# An antibody Fv against holo-[acyl-carrier-protein] synthase

The starting design was an antibody Fv set against a mostly helical surface of holo-[acyl-carrier-protein] synthase from Clostridium botulinum. All structures and outcomes described here were computed, not measured.

Target: MIKGIGTDIVEIERIKKAIESNPNFINRFFTEKEIEYFKLRKFNANTISGNFAAKEAVSKALGSGFRGFGLMDIEVLRDELGKPIVNLSDKLYKMFNLDNYNIFISISHSNTDAIAYAIIEVI

Starting design: VH: QVQLQQSGPRLVRPSQTLSLTCAISGDSITNSQVQWSWIRQSPSRGLEWLGRTFYNKKWFNYYAVSVKSRITVNPDTSRNQFTLQLNSVTPEDTALYYCARLLLGDKGSGFFDYWGQGTLVTVSS VL: QSALTQPASVSGSPGQSITISCTGTSSFIAGRAYVSWYQQHPDKAPKVLLYDDSKRPSGVSSRFSGSKSGNTASLTISGLQAEDQADYHCSSEADFLTYVFGGGTKLTVL

A model of the two together, with the target as the first chain:
Amino acid sequence: MIKGIGTDIVEIERIKKAIESNPNFINRFFTEKEIEYFKLRKFNANTISGNFAAKEAVSKALGSGFRGFGLMDIEVLRDELGKPIVNLSDKLYKMFNLDNYNIFISISHSNTDAIAYAIIEVI
Amino acid sequence: QVQLQQSGPRLVRPSQTLSLTCAISGDSITNSQVQWSWIRQSPSRGLEWLGRTFYNKKWFNYYAVSVKSRITVNPDTSRNQFTLQLNSVTPEDTALYYCARLLLGDKGSGFFDYWGQGTLVTVSS
Amino acid sequence: QSALTQPASVSGSPGQSITISCTGTSSFIAGRAYVSWYQQHPDKAPKVLLYDDSKRPSGVSSRFSGSKSGNTASLTISGLQAEDQADYHCSSEADFLTYVFGGGTKLTVL
Repeated sequence: MIKGIGTDIVEIERIKKAIESNPNFINRFFTEKEIEYFKLRKFNANTISGNFAAKEAVSKALGSGFRGFGLMDIEVLRDELGKPIVNLSDKLYKMFNLDNYNIFISISHSNTDAIAYAIIEVI
Repeated sequence: QVQLQQSGPRLVRPSQTLSLTCAISGDSITNSQVQWSWIRQSPSRGLEWLGRTFYNKKWFNYYAVSVKSRITVNPDTSRNQFTLQLNSVTPEDTALYYCARLLLGDKGSGFFDYWGQGTLVTVSS
Repeated sequence: QSALTQPASVSGSPGQSITISCTGTSSFIAGRAYVSWYQQHPDKAPKVLLYDDSKRPSGVSSRFSGSKSGNTASLTISGLQAEDQADYHCSSEADFLTYVFGGGTKLTVL
């Protein structure tokens, strides 16, 4: 049973400009593990924008947006096959009572935009 | 101890260019940890951020949409100061103008920790 | 209209606590951005009271505290004193590149 659905679209050039104008932008919104992944991708703006859009999509799928938690509480990594995976902080588990759920995300981009889609399923 | 000292004319005619200077002491305009802004205040609009300049390996400028077509903020590294130029002014540009230093907090969001003394600029014939 | 909404005025008596709200107009921007608060006495430049929603710079009294819930940030002044009579402004990033201020709140100490 689907608990929630979220989508987000982000203009890649806006993310580039935010990184340039705020030297702490990456450290502000991304976990150490995400930053390690970005290093492997040479801080490609598509990858960073995709992860940003994915966090936004998950927050929308939770039904609240970012109320009482932040972008750091949602971690987006890749498995061995390159599939996006989501880790949530313990805070989010308690806040939304997520003991029996699955989160699925998909990320895509063009030359100009990154889009992400999130589905939360109750087991 | 950081201080921001403003100077410039207080009366400007419509259609002319408003020009103000902010001199910095106790910090460097090329300090890559901070950014340099202009803000104005009027009874009708309250506080209004106009734009910023900063150095991070090169110079960057970002401006409020409302003034983007008319504004320039220029650093002057030799004098450790920065200027505001606002072209084609109208009486609606009459305001109290401030320069301010923008510092990034621990969460990476900016706040204005040092302010100039303010310059009231009147745009009138 | 400002993207950040504050009440036009609030009042309190010495010793009381008062709260000033700052509400974003919509969306994830206010939920992703951190709020700063400024005190402005008549004919003076603003002075920062809080940043990152609730942090005090050195030299700011612990009587000033801040919080945020959803799109609403709050400044609380406890133990209200006569010198707290001033204008109070909130500010936040907009769209990662620009900054906005609330309309300001006049605090009267009766």

Numbering is sequential along each chain. Binder residues are marked VH or VL, and unmarked residues belong to the target.

VH lay along the stretch from E20 to P23 and reached R28 through its CDR-H3 backbone. VL covered the aromatic cluster of F25, F29 and F52 and formed salt bridges with R14, R28 and E56. Each mutant was built on, and compared with, the best design so far, called the incumbent.

## VH F54R/VL E93Y

VH F54, in CDR-H2, rested on S21, while VL E93, in CDR-L3, paired with R28. The predicted outcome of substituting arginine and tyrosine was a loss of affinity. The mutant could not be placed reliably on the target, leaving the cause unresolved.

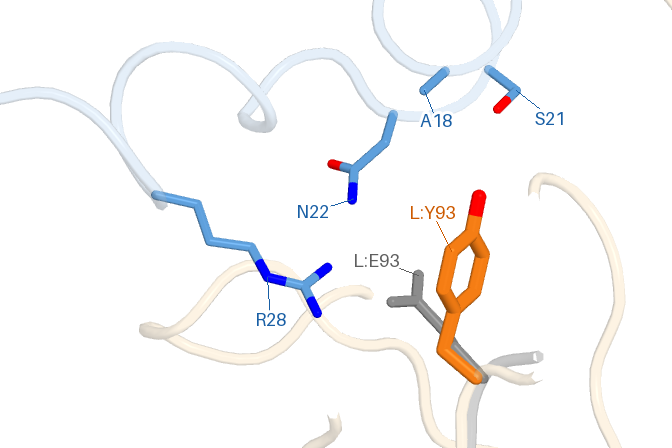
VL E93Y overlaid on the starting pose, with the old side chain gray, the new one orange, and target A18, S21, N22 and R28 blue. The close-ups each come from a single predicted structure, whose polar contacts are dashed; the text counts only contacts that most of the models share.

## VL R32Y/D95R

VL R32, in CDR-L1, formed a salt bridge with E56 but lay near the like-charged R14, which paired with VL D95. With tyrosine and arginine in their respective places, predicted affinity decreased. No dependable pose emerged, although VL R95 may have repelled R14.

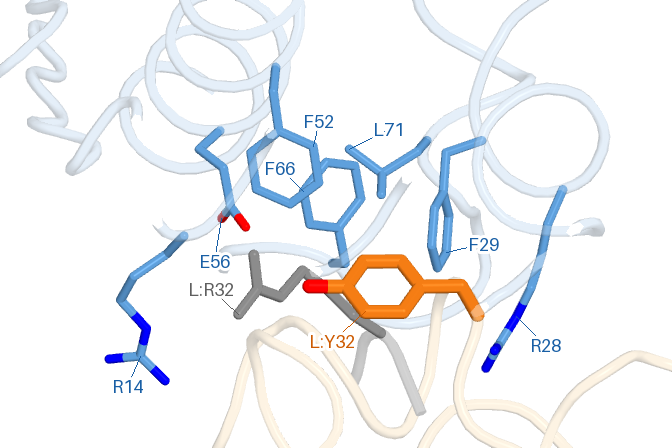
VL R32Y with target R14, R28, F52 and E56.

## VH F54L/VL F28H

Leucine replaced the VH ring lying on S21, and histidine replaced a CDR-L1 ring with no consistent target contact. The pair was computed to destabilize binding. The modelled placement was too uncertain to show why.

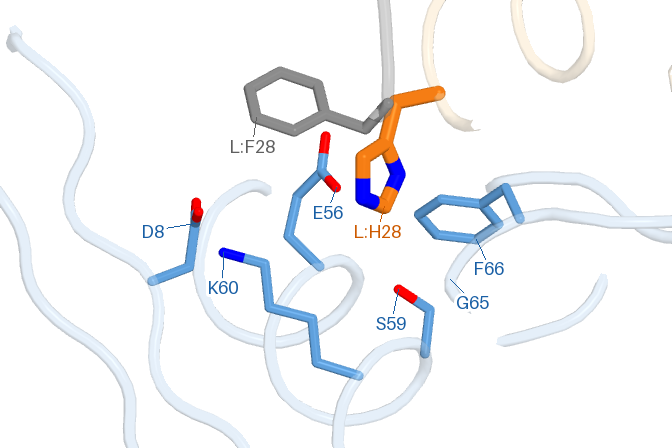
VL F28H with target E56, K60 and F66.

## VH F54N/F60N

Two CDR-H2 phenylalanines, lying against S21 and E20 respectively, became asparagines. In this mutant, the predicted interaction was greatly strengthened, and it became the incumbent.

VH N54 hydrogen-bonded to the S21 backbone, and VH N60 leaned on S21. Nearby, VH Q33 gained a hydrogen bond to N24 and VH N56 one to the E20 backbone, while VH Q35 lost its bond to S21. A small amide probably suited this polar helix end, although neither mutation was tested alone.

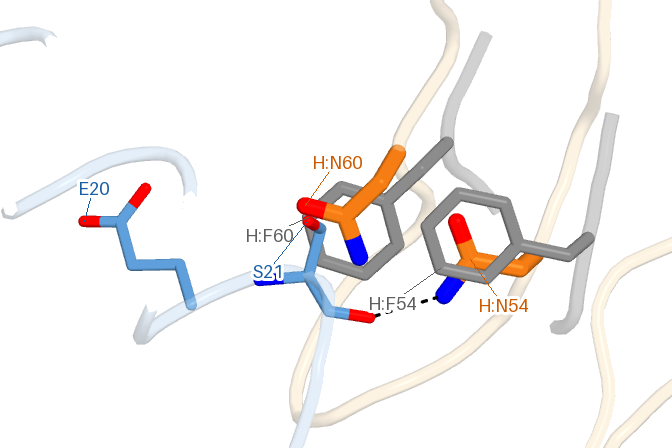
VH F54N/F60N with target E20 and S21.

## VH Q33N/VL F96L

VH Q33, in CDR-H1, hydrogen-bonded to N24, and VL F96, in CDR-L3, nestled among R14, I15 and the aromatic cluster. With asparagine and leucine there, the modelled grip loosened. VH N33 only grazed P23, and VL L96 retained just F25 and F52. Both replacements seemed to lack reach.

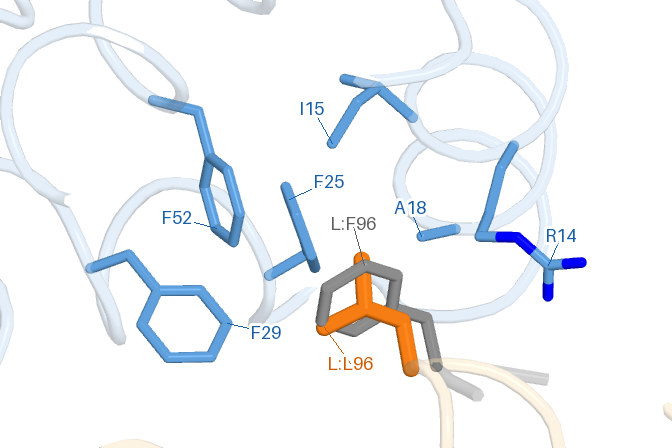
VL F96L with target R14, I15, F25, F29 and F52.

## VH N60F/VL G31R

VH N60, resting on S21, reverted to phenylalanine, and arginine replaced VL G31, which brushed F66 and nearby residues. The predicted outcome was a gain of affinity, and both mutations were carried forward.

VH F60 covered E20 and S21, while VL R31 paired with E56 and lay against F66. Arginine plausibly filled unused space with a complementary charge. The result also suggested that the earlier gain had not required VH N60.

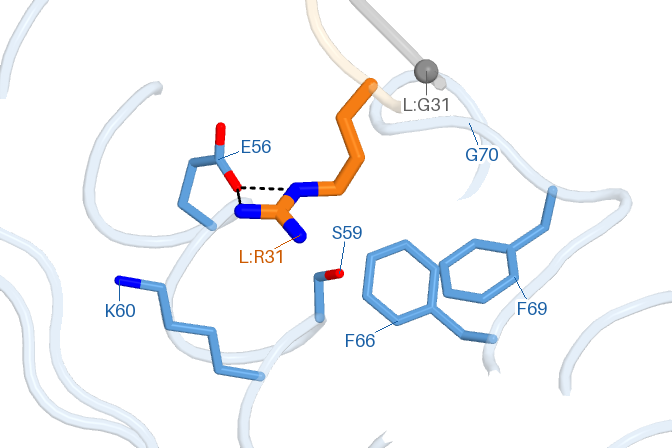
VL G31R with target E56, F66 and F69.

## VH S109Q/VL E93W

VH S109 skimmed R28, the salt-bridge partner of VL E93. After their change to glutamine and tryptophan, predicted affinity roughly held, and the incumbent stayed.

VH Q109 found no lasting contact, but VL W93 settled against F25, R28 and F29. That packing may have offset the loss of the salt bridge and of backbone hydrogen bonds to R28.

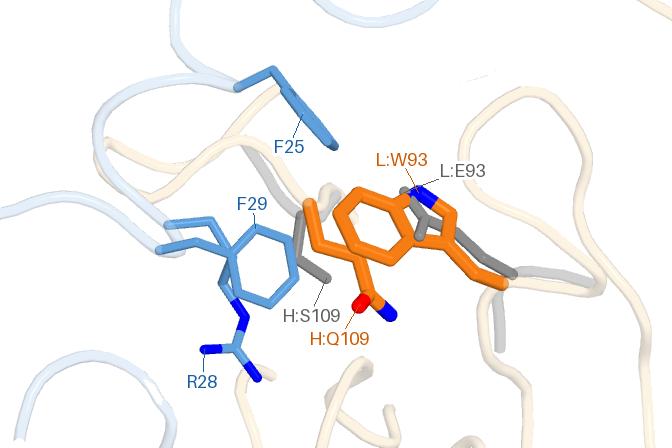
VH S109Q/VL E93W with target F25, R28 and F29.

## VL R32K/F96N

VL R32 now paired with D8 and E56 and touched F29 and F52, while VL F96 occupied the aromatic cluster. The computed verdict on lysine and asparagine was a strong destabilization of binding.

VL K32 merely brushed R28 and F29, and VL N96 disengaged. Positive charge alone apparently could not substitute for arginine, and a small amide was probably a poor match for the hydrophobic surface.

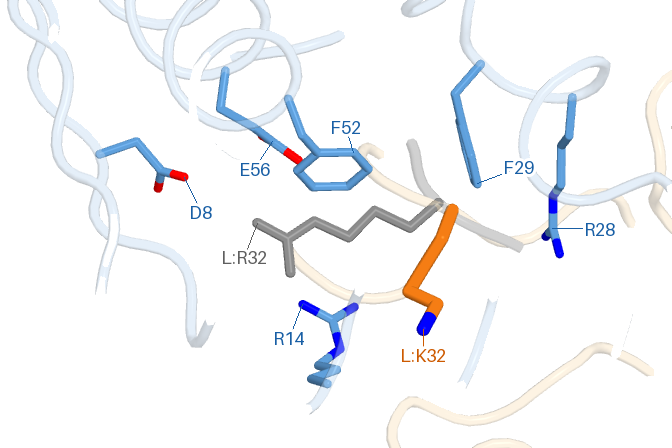
VL R32K with target D8, R28, F29 and E56.

## VH G105T/VL R32Y

Threonine replaced VH G105, which made a backbone hydrogen bond to N24, and tyrosine replaced the VL arginine paired with D8 and E56. The predicted interaction was strengthened, making this mutant the incumbent.

VH T105 kept the bond to N24. VL Y32 kept a backbone bond to R28, lay against F29, F52 and L71, and hydrogen-bonded to E56. A ring bearing a hydroxyl seemed suited to this partly hydrophobic, partly acidic site. Its earlier showing may have reflected the accompanying VL D95R, or the absence of VL R31 to pair with E56.

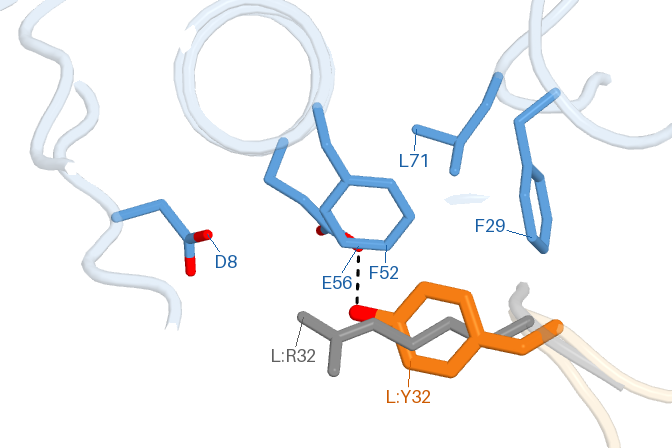
VL R32Y with target F29, F52, E56 and L71.

## VH Q33Y/D106I

VH Q33 hydrogen-bonded to N24, while VH D106, in CDR-H3, scarcely reached N24 and N27. With tyrosine and isoleucine, the modelled grip neither tightened nor loosened appreciably, and neither was kept.

VH Y33 rested on P23 and N24, and VH I106 made a backbone bond to N27. These gains perhaps balanced the lost hydrogen bonds from VH Q33 to N24 and VH K107 to R28.

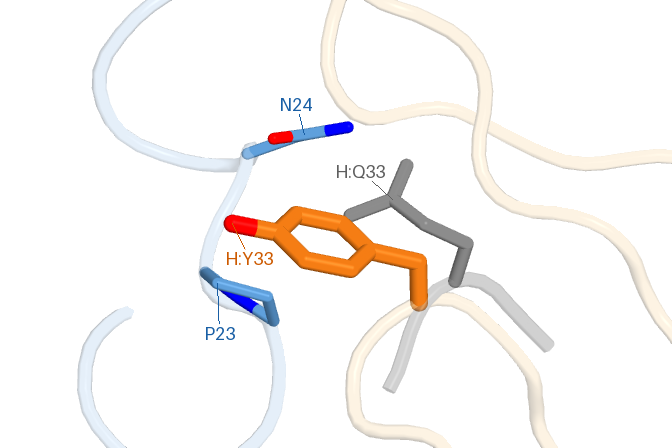
VH Q33Y with target P23 and N24.

## VH S109L/VL F96I

Leucine replaced VH S109 at the edge of R28, and isoleucine replaced VL F96 in the aromatic cluster. The predicted outcome was a large loss of affinity.

VH L109 met R28, but VH K107 and VL Y34 lost their hold on it. VL I96 reached only A18 and F25, suggesting that a branched side chain could not span the cluster.

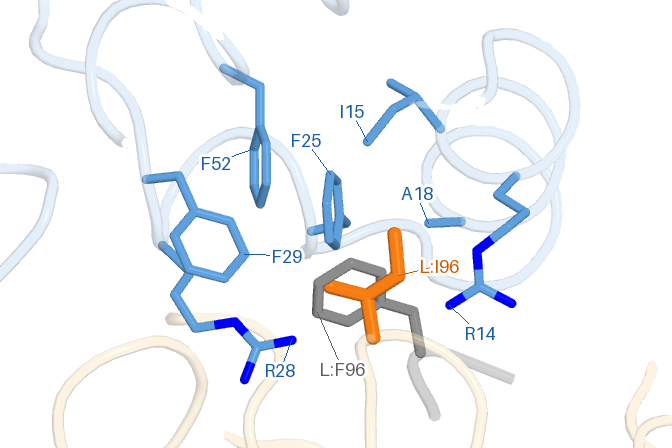
VL F96I with target A18, F25, F29 and F52.

## VH N54D/G108F

VH N54 bonded to the S21 backbone, and VH G108 made backbone bonds to N22 and R28. As a result of introducing aspartate and phenylalanine, predicted affinity decreased sharply.

No trustworthy pose was available to explain this. Aspartate lacks asparagine's side-chain hydrogen-bond donor, however, and a ring may have crowded the closely fitted CDR-H3.

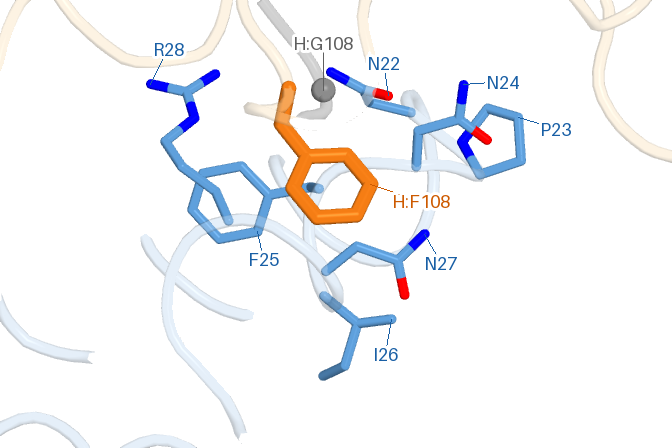
VH G108F overlaid on the incumbent's pose, with target N22, N24, F25 and R28.

## VH F60L/VL F96L

Leucines replaced the VH ring over E20 and S21 and the VL ring in the aromatic cluster. The pair was computed to be strongly destabilizing for binding.

VH L60 kept only E20, and VL L96 gained A18 but lost R14 and F52. Reduced coverage probably outweighed a new salt bridge between VH K58 and E20.

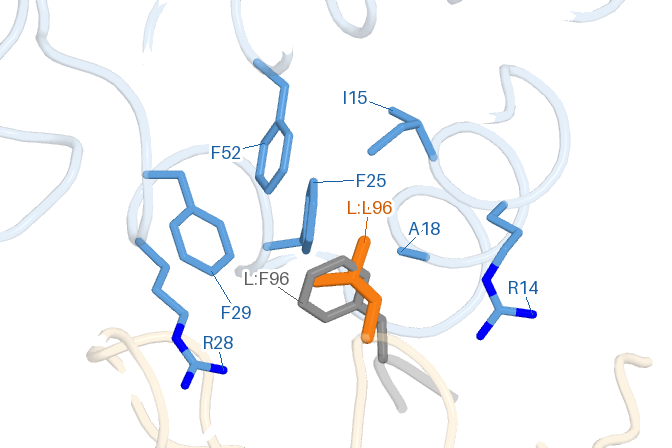
VL F96L with target R14, A18, F25, F29 and F52.

## VH F60V/VL E93R

Valine replaced VH F60 over E20 and S21, and arginine replaced VL E93 opposite R28. In this mutant, the predicted interaction was greatly weakened.

VH V60 touched only E20, and VL R93 just grazed N22. R28 lost its salt bridge and its backbone bonds with VH G108 and VL Y32, plausibly through charge repulsion.

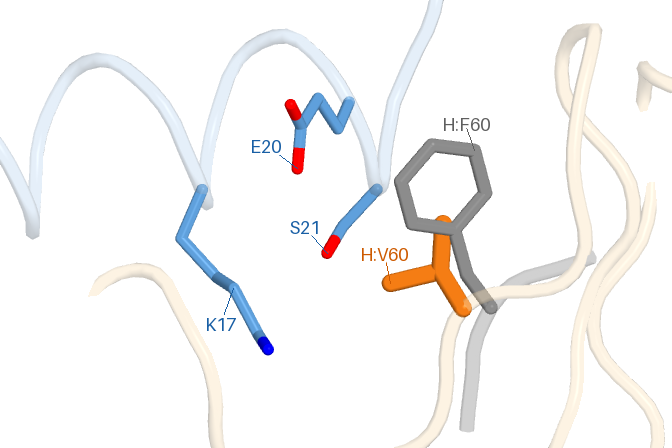
VH F60V with target K17, E20 and S21.

## VH F54N/G105T with VL G31R/R32Y

The best design overall carried these four mutations and ranked far above the start in predicted binding.

Final design: VH: QVQLQQSGPRLVRPSQTLSLTCAISGDSITNSQVQWSWIRQSPSRGLEWLGRTNYNKKWFNYYAVSVKSRITVNPDTSRNQFTLQLNSVTPEDTALYYCARLLLTDKGSGFFDYWGQGTLVTVSS VL: QSALTQPASVSGSPGQSITISCTGTSSFIARYAYVSWYQQHPDKAPKVLLYDDSKRPSGVSSRFSGSKSGNTASLTISGLQAEDQADYHCSSEADFLTYVFGGGTKLTVL

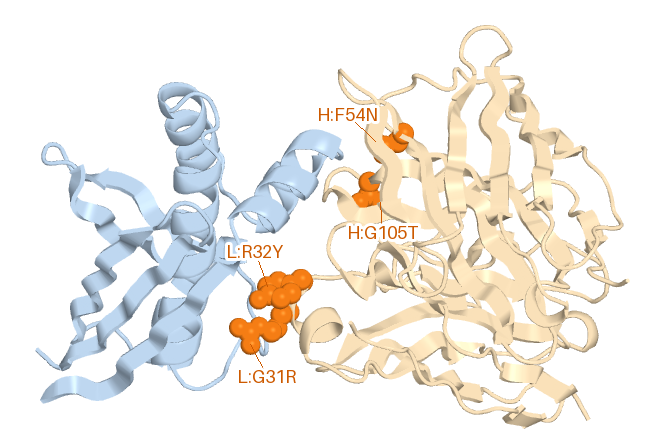
The final complex, with the target pale blue, the binder pale orange, and side chains that differ from the start as orange spheres.

## What the target wants from a binder

The predictions favored aromatic side chains against the F25, F29 and F52 cluster, with phenylalanine at VL 96 and tyrosine at VL 32, the latter alongside an arginine at VL 31 to pair with E56. Around E20 and S21, they favored a small neutral amide at VH 54 and a ring at VH 60. R28 was best served by glutamate at VL 93, though a mutant with tryptophan fared similarly, and by backbone bonds from a CDR-H3 retaining glycine at VH 108. Threonine fitted at VH 105.

They disfavored mutants with smaller side chains at VL 96, aliphatic ones at VH 60, charge at VH 54, bulk at VH 108, or arginine at VL 93 or VL 95, where it would face a target arginine. Because mutations came in pairs, each single-position preference remains an inference.